# A minibinder for RsmD, one variant at a time

We begin with a helical minibinder of 63 residues that has no settled position on its target: the prediction cannot say with confidence where it sits. That target is RsmD, the 16S rRNA (guanine(966)-N(2))-methyltransferase, from Spirochaetota.

The target sequence: MRITGGTLKNRQIICPKGIIRPAMDRMRESLFAILGDLHGLSFLDLFSGSGICGLEAYSRGAYPVVLVEKDTAKFPVLLKNASMAEKRINCKNLSVELYLKRTQEQFDIIYIDPPFPYRFHQDLLYSIGESSVLCDKGLVLMHRPKEKELPDRIGSLQRVDQRIYGRSIVDFYQKSV

The starting binder: QFSQEQLEEVKKMNDEEQAKVLLKVADDAVAKMENGEDARPVLKFLSYVAAAQDDDFYYRQNQ

Predicted complex (target, then binder):
Amino acid sequence: MRITGGTLKNRQIICPKGIIRPAMDRMRESLFAILGDLHGLSFLDLFSGSGICGLEAYSRGAYPVVLVEKDTAKFPVLLKNASMAEKRINCKNLSVELYLKRTQEQFDIIYIDPPFPYRFHQDLLYSIGESSVLCDKGLVLMHRPKEKELPDRIGSLQRVDQRIYGRSIVDFYQKSV
Amino acid sequence: QFSQEQLEEVKKMNDEEQAKVLLKVADDAVAKMENGEDARPVLKFLSYVAAAQDDDFYYRQNQ
Repeated sequence: MRITGGTLKNRQIICPKGIIRPAMDRMRESLFAILGDLHGLSFLDLFSGSGICGLEAYSRGAYPVVLVEKDTAKFPVLLKNASMAEKRINCKNLSVELYLKRTQEQFDIIYIDPPFPYRFHQDLLYSIGESSVLCDKGLVLMHRPKEKELPDRIGSLQRVDQRIYGRSIVDFYQKSV
Repeated sequence: QFSQEQLEEVKKMNDEEQAKVLLKVADDAVAKMENGEDARPVLKFLSYVAAAQDDDFYYRQNQ
């Protein structure tokens, strides 16, 4: 995997499993083209894995950037990848649910890419929508397989866009006004 | 192995110093995993320091 745009463009990412997935690079490039310039915006990467999405956001101007990954075997790789950023990227080794409960920070963009076994997509989105962790004009991106359908509205969140990349779907949610 | 004294010493560090320690420990963990060595003690230390860092963050945000 590589960063597709911004100040870190073409930098290689160490994958915890060592798997290179060119289709995921194209999907990420498309998503961040939709998001545009991220200067002045804060970014939260949940289920961060290698950190590639948070690093892409940082590369395109986002700061602060926070990466959350609970898997202790993935966390060393996440730290090494994040170290390529000149400004400190905050890496958190705890569950997404616990991080969201503890944090006092607010974010303009929250990216969520749960592992396949994860079953609580709607509960997670509901919690984000009902908390201050998402800024009032903030955007939540939920990456899911097409088989894991999500409703248009989840509590205070309303789906405002959807992008389809083969078997992967990214839903865009915002707080309802 | 990593002692309680080492953990307490890291807890006293500022954010940049802790990040440097975490990165050094992360390099060791990756090397052990790649070589088929037992990385579990290093991974436990890394996780414990990361948890302590989150506690310090919590205090600064809630103080």

All structures and outcomes here are computed, and none is measured in an experiment. Every replacement is in the binder, and each variant is compared with the best design so far, the incumbent.

## Valine in place of Leu22

Valine in place of Leu22, in helix 2, is expected to hurt. The side chain becomes shorter and branches nearer the backbone, but neither design is placed reliably, so contacts cannot tell us why it does worse.

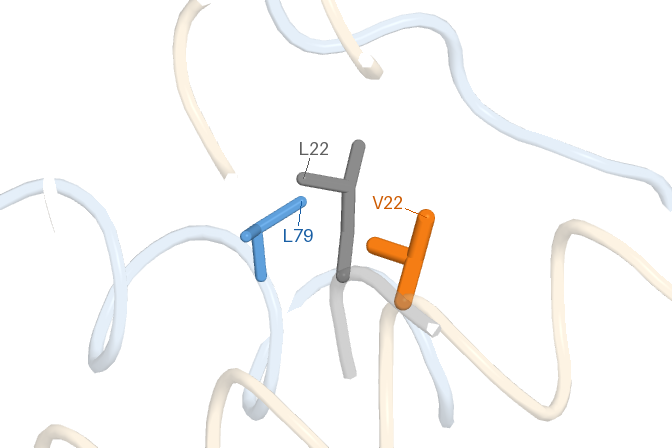
Valine in place of Leu22 near the target's Leu79, with the old side chain gray, the new one orange and the target blue. Throughout, dashed lines are the polar contacts of just the one model drawn; the text counts only contacts that most of the models share.

## Glutamate in place of Leu43, leucine in place of Tyr48

In helix 3, glutamate in place of Leu43 with leucine in place of Tyr48 is expected to help, and both carry forward. The binder now has a defined position. Glu43 lies against the target's Thr72, Ala73 and Pro76, while Leu48 makes no consistent contact. Because the replacements arrive together, we cannot credit either alone.

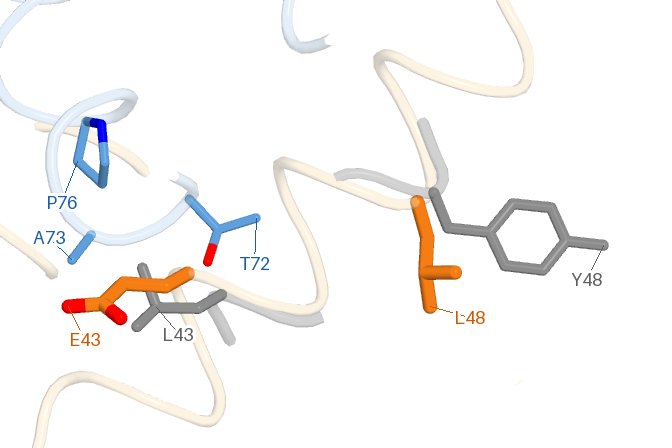
Glutamate in place of Leu43 and leucine in place of Tyr48, with the target's Thr72, Ala73 and Pro76.

## Phenylalanine in place of Leu46, lysine in place of Gln61

Phenylalanine in place of Leu46 and lysine in place of Gln61, both in helix 3, are together expected to hurt badly. In the incumbent, Leu46 rests on the target's nonpolar Pro76 and Leu79, and Gln61 meets the target's Gln104. The variant loses its defined position. The ring may be too bulky, though lysine could share the blame.

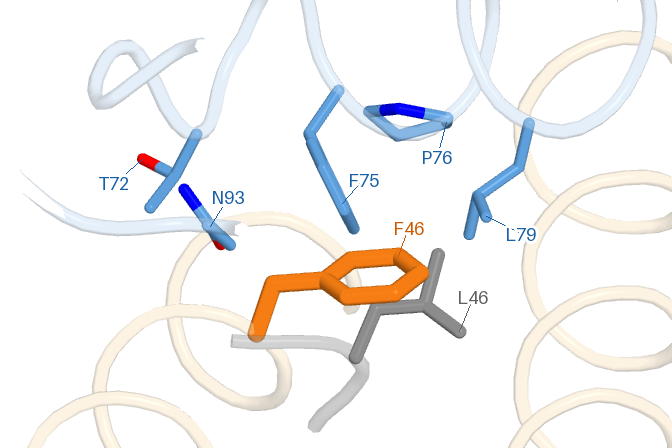
Phenylalanine in place of Leu46, near the target's Phe75, Pro76 and Leu79.

## Glutamate in place of Gln61

On its own, glutamate in place of Gln61 is expected to hurt. Both side chains touch the target's Gln104, so the contacts offer no explanation. Their shapes are similar, which suggests that the negative charge is unwelcome.

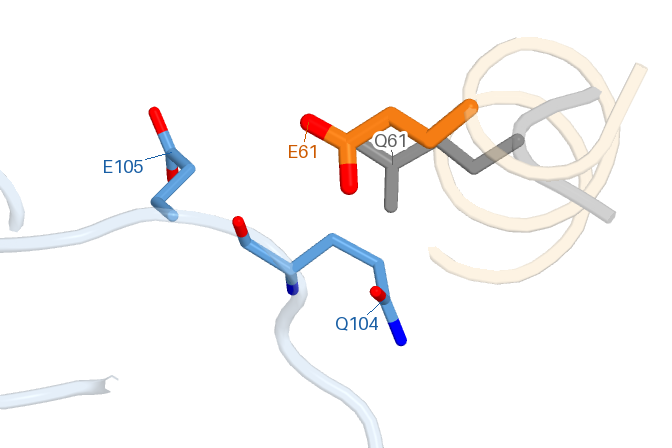
Glutamate in place of Gln61, beside the target's Gln104 and Glu105.

## Glycine in place of Leu46, leucine in place of Gln61

Pairing glycine in place of Leu46 with leucine in place of Gln61 is expected to hurt severely. The binder's placement becomes uncertain. Glycine has no side chain to cover the target's Pro76 and Leu79, and it tends to loosen helices, while leucine removes a polar group beside the target's Gln104. Either could contribute.

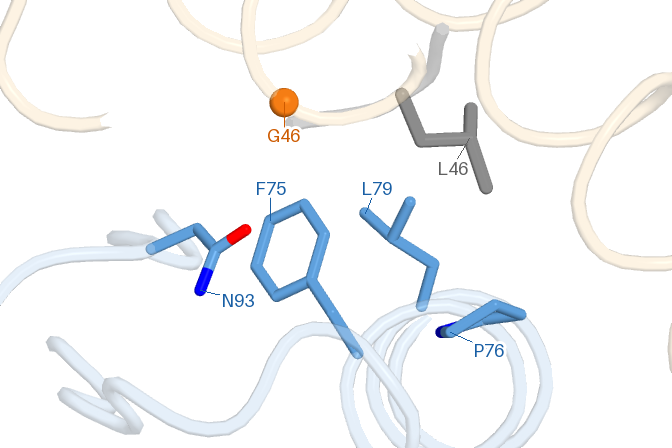
Glycine in place of Leu46, overlaid on the incumbent's pose, with the target's Phe75, Pro76 and Leu79.

## Tryptophan in place of Ala26, threonine in place of Gln61

Tryptophan in place of Ala26, along with threonine in place of Gln61, is expected to hurt a great deal. No reliable arrangement emerges. Ala26, in helix 2, sits against the target's Pro76 and Leu79, probably leaving little room for a double ring. Threonine's effect near the target's Gln104 cannot be separated out.

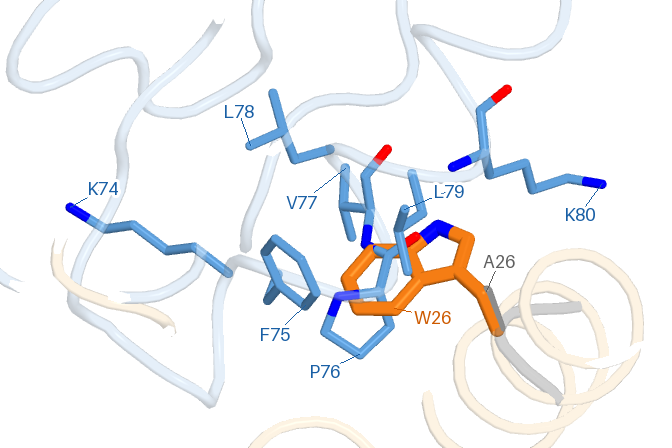
Tryptophan in place of Ala26, overlaid on the incumbent's pose, with the target's Lys74 through Lys80.

## Lysine in place of Ser47

Lysine in place of Ser47, in helix 3, is expected to hurt sharply. Serine touches the target's Thr72 and forms a hydrogen bond with its Asn93. With lysine the binder no longer settles, perhaps because a long, positively charged chain suits this spot poorly.

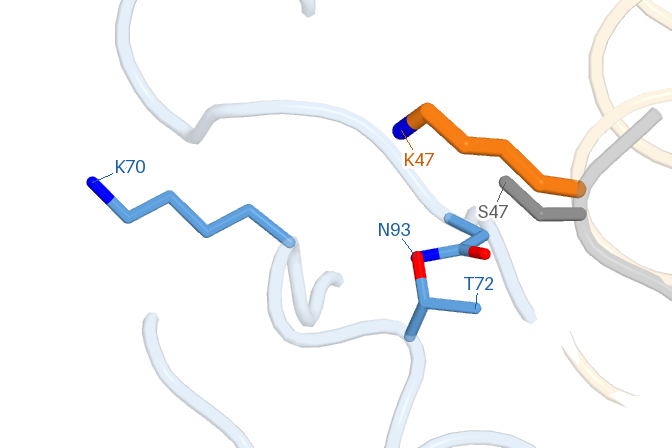
Lysine in place of Ser47, among the target's Lys70, Thr72 and Asn93.

## Leucine in place of Glu43, lysine in place of Gln61

Putting leucine back in place of Glu43, with lysine in place of Gln61, is expected to hurt. Leu43 keeps the target's Ala73 and Pro76 but loses its Thr72, and Lys61 finds no regular partner.

Other contacts shift too. The binder's Leu23 and Asp27 reach the target's Lys80, Met33 and Ser47 leave the target's Pro76 and Thr72 respectively, and Asp54 moves its salt bridge from the target's Arg102 to its Lys92. Notice that a defined position survives with Lys61, hinting that the binder's Phe46 is the larger problem in the earlier pair.

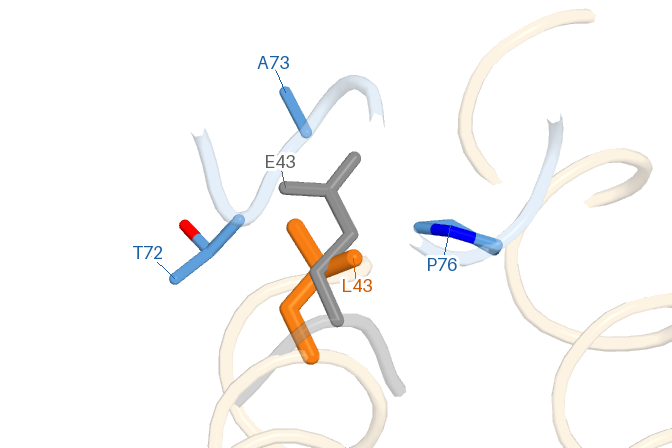
Leucine in place of Glu43, with the target's Thr72, Ala73 and Pro76.

## Glutamine in place of Phe57

Glutamine in place of Phe57, in helix 3, is expected to help, and this variant becomes the incumbent. The phenylalanine has no lasting contact with the target, whereas glutamine makes a hydrogen bond to the target's Lys92. Trading a nonpolar ring for a polar partner plausibly explains the gain.

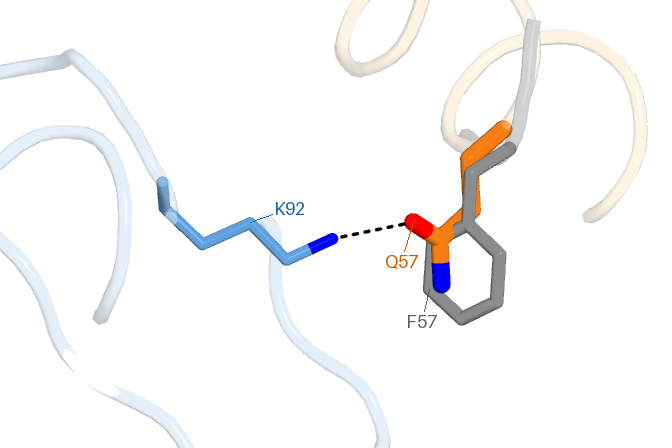
Glutamine in place of Phe57, beside the target's Lys92.

## Valine in place of Leu23, glycine in place of Asp54

Together, valine in place of Leu23 and glycine in place of Asp54 are expected to hurt greatly. Leu23, in helix 2, touches the target's Ser83, and Asp54, in helix 3, forms a salt bridge with the target's Arg102. The variant cannot be placed with confidence. The lost charge may matter, as may two residues less suited to helices.

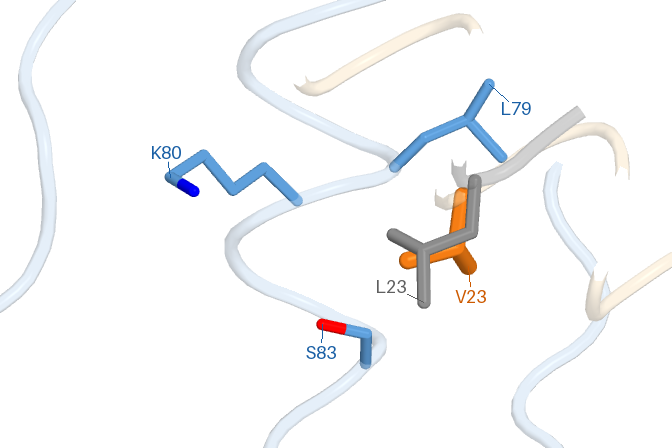
Valine in place of Leu23, near the target's Leu79, Lys80 and Ser83.

## Methionine in place of Leu22

Methionine in place of Leu22 is expected to help, so we keep it. Leucine only grazes the target's Leu79, but methionine lies against both that residue and the target's Phe75. Meanwhile, the binder's Glu43 loses touch with the target's Thr72 and Pro76. Longer reach seems to be what counts, which also fits the poorer result with valine.

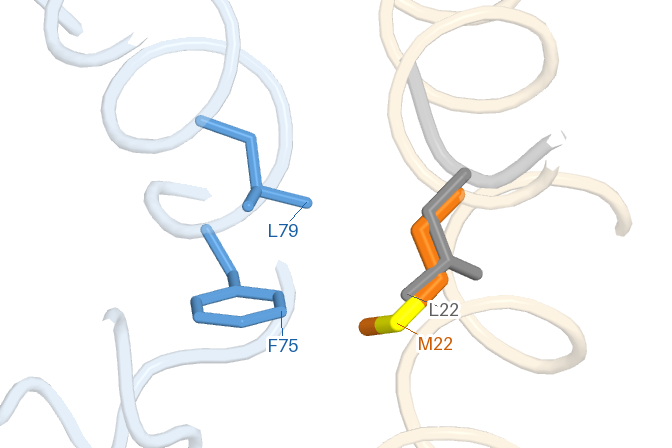
Methionine in place of Leu22, with the target's Phe75 and Leu79.

## Valine in place of Leu46

Valine in place of Leu46 is expected to hurt badly. Leucine now spans the target's Phe75, Pro76 and Leu79, while valine reaches only Phe75. The binder's Met22 also loses that ring, and its Val30 and Met33 lose the target's Pro76, although Glu43 regains it. This variant isolates position 46, and suggests that leucine supports the packing around it.

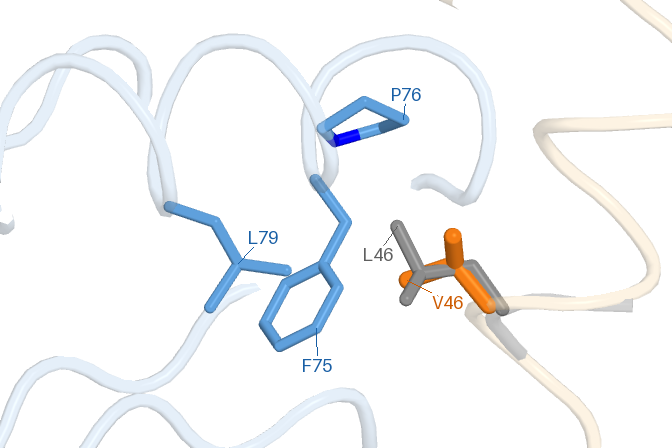
Valine in place of Leu46, with the target's Phe75, Pro76 and Leu79.

## Tyrosine in place of Phe2, glutamate in place of Asp27

The combination of tyrosine in place of Phe2 and glutamate in place of Asp27 is expected to help, and both join the incumbent. Position 2, in a loop, has no persistent target contact either way. In helix 2, Asp27's salt bridge to the target's Lys80 gives way to a glancing touch. These contacts do not explain the improvement.

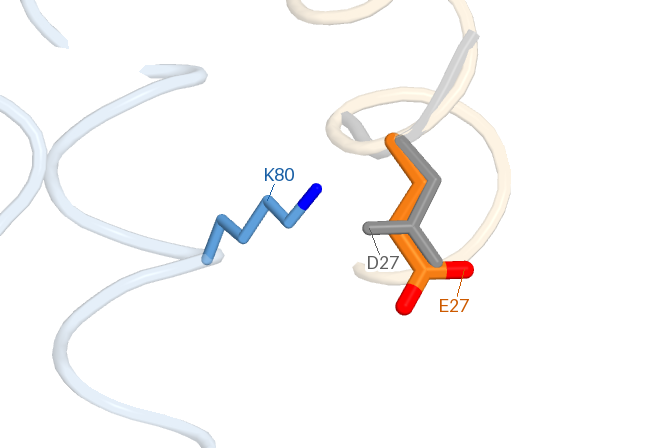
Glutamate in place of Asp27, beside the target's Lys80.

## Tyrosine in place of Leu46, glutamate in place of Asn62

Tyrosine in place of Leu46, with glutamate in place of Asn62, is expected to hurt severely. The binder's position is again unresolved. Asn62, in helix 3, only brushes the target's Gln104, so crowding of the target's Phe75, Pro76 and Leu79 by tyrosine is plausible, but the added charge may also count.

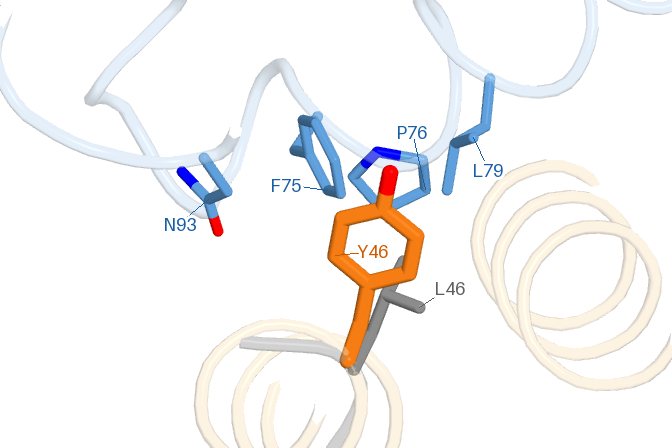
Tyrosine in place of Leu46, overlaid on the incumbent's pose, with the target's Phe75, Pro76 and Leu79.

## Tyrosine in place of Leu23

With tyrosine in place of Leu23, little change is expected, and the incumbent stays. Tyrosine keeps the target's Ser83 and adds its Leu79, while the binder's Glu16 and Glu43 gain the target's Arg88 and Pro76 respectively. More contacts need not mean better predicted binding.

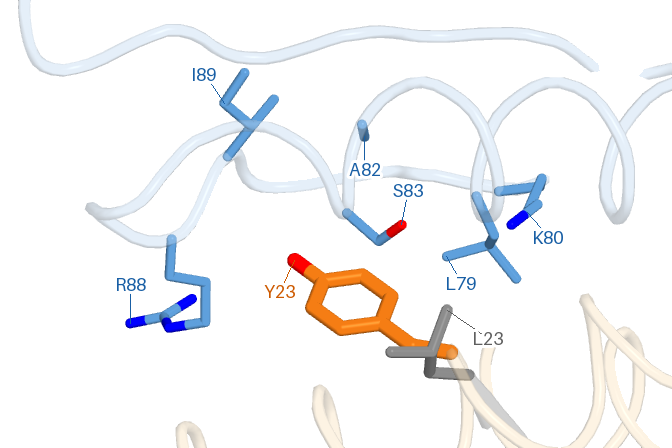
Tyrosine in place of Leu23, near the target's Leu79, Ser83 and Arg88.

## Proline in place of Glu43, arginine in place of Leu46

Proline in place of Glu43 plus arginine in place of Leu46 is expected to hurt heavily. The prediction finds no dependable placement. Proline may disturb helix 3 where Glu43 meets the target's Ala73, and arginine brings a charge to the nonpolar patch that leucine covers.

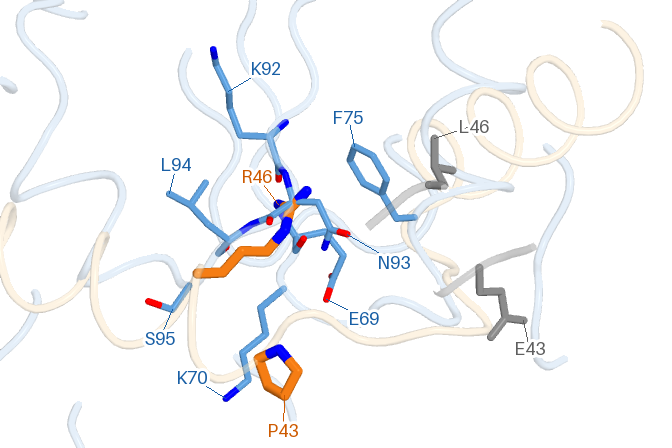
Arginine in place of Leu46 and proline in place of Glu43, overlaid on the incumbent's pose, with target residues including Phe75, Lys92 and Asn93.

## Tyrosine in place of Ser47

Tyrosine in place of Ser47 is expected to make no real difference, so serine stays. The contact with the target's Thr72 remains, but the hydrogen bond to its Asn93 goes, and the binder's Met22 and Ala50 lose the target's Phe75. Neither size nor the missing hydrogen bond alone seems to explain lysine's result here, which points toward its charge.

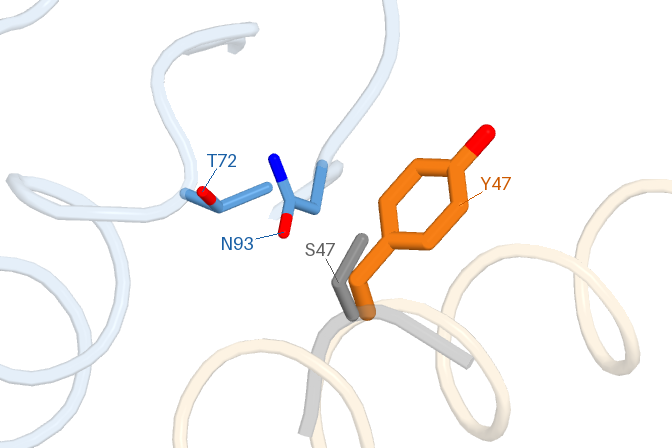
Tyrosine in place of Ser47, with the target's Thr72 and Asn93.

## Arginine in place of Met33

In helix 2, arginine in place of Met33 is expected neither to help nor to hurt, and it is not kept. Methionine rests on the target's Pro76, while arginine merely skims the target's Lys17 and Ala73. This particular contact with the proline appears dispensable.

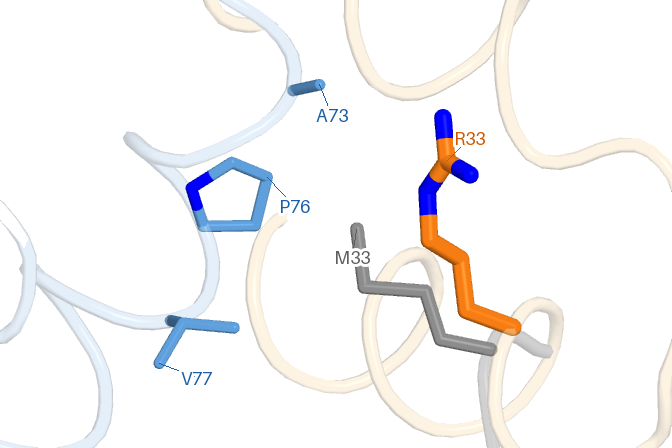
Arginine in place of Met33, near the target's Ala73, Pro76 and Val77.

## The overall best design

The best design carries tyrosine in place of Phe2, methionine in place of Leu22, glutamate in place of Asp27, glutamate in place of Leu43, leucine in place of Tyr48 and glutamine in place of Phe57. It is predicted to do far better than the start, and its interface is modelled with confidence.

Its sequence: QYSQEQLEEVKKMNDEEQAKVMLKVAEDAVAKMENGEDARPVEKFLSLVAAAQDDDQYYRQNQ

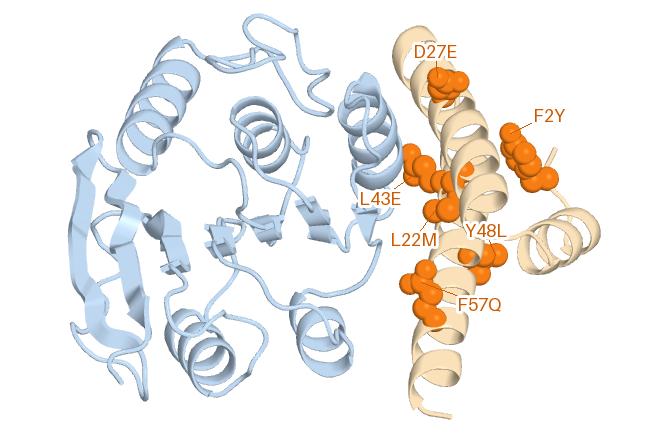
The whole complex, with the target pale blue, the binder pale orange and the side chains that differ from the start as orange spheres.

## What this target wants from a binder

The predictions favor a closely fitted nonpolar surface over the target's Phe75, Pro76 and Leu79. On the binder, that means leucine at 46, a long, flexible methionine at 22 and probably a small residue at 26, with Ala29, Val30 and Ala50 around them.

Beside this core, they favor polar partners. The binder's Gln57 forms a hydrogen bond with the target's Lys92, and the binder's Asp54 and Asp55 form salt bridges with the target's Arg102. At binder position 61, beside the target's Gln104, neutral glutamine does better than glutamate. There is some freedom too, since the binder tolerates tyrosine at 23 or 47 and arginine at 33.

The predictions argue against valine at binder position 22, lysine at 47 and, on the evidence of paired replacements only, glycine or proline in helix 3. Above all, they favor keeping the binder's Leu46: every variant that replaces it, whether with something smaller, aromatic or charged, is expected to hurt greatly.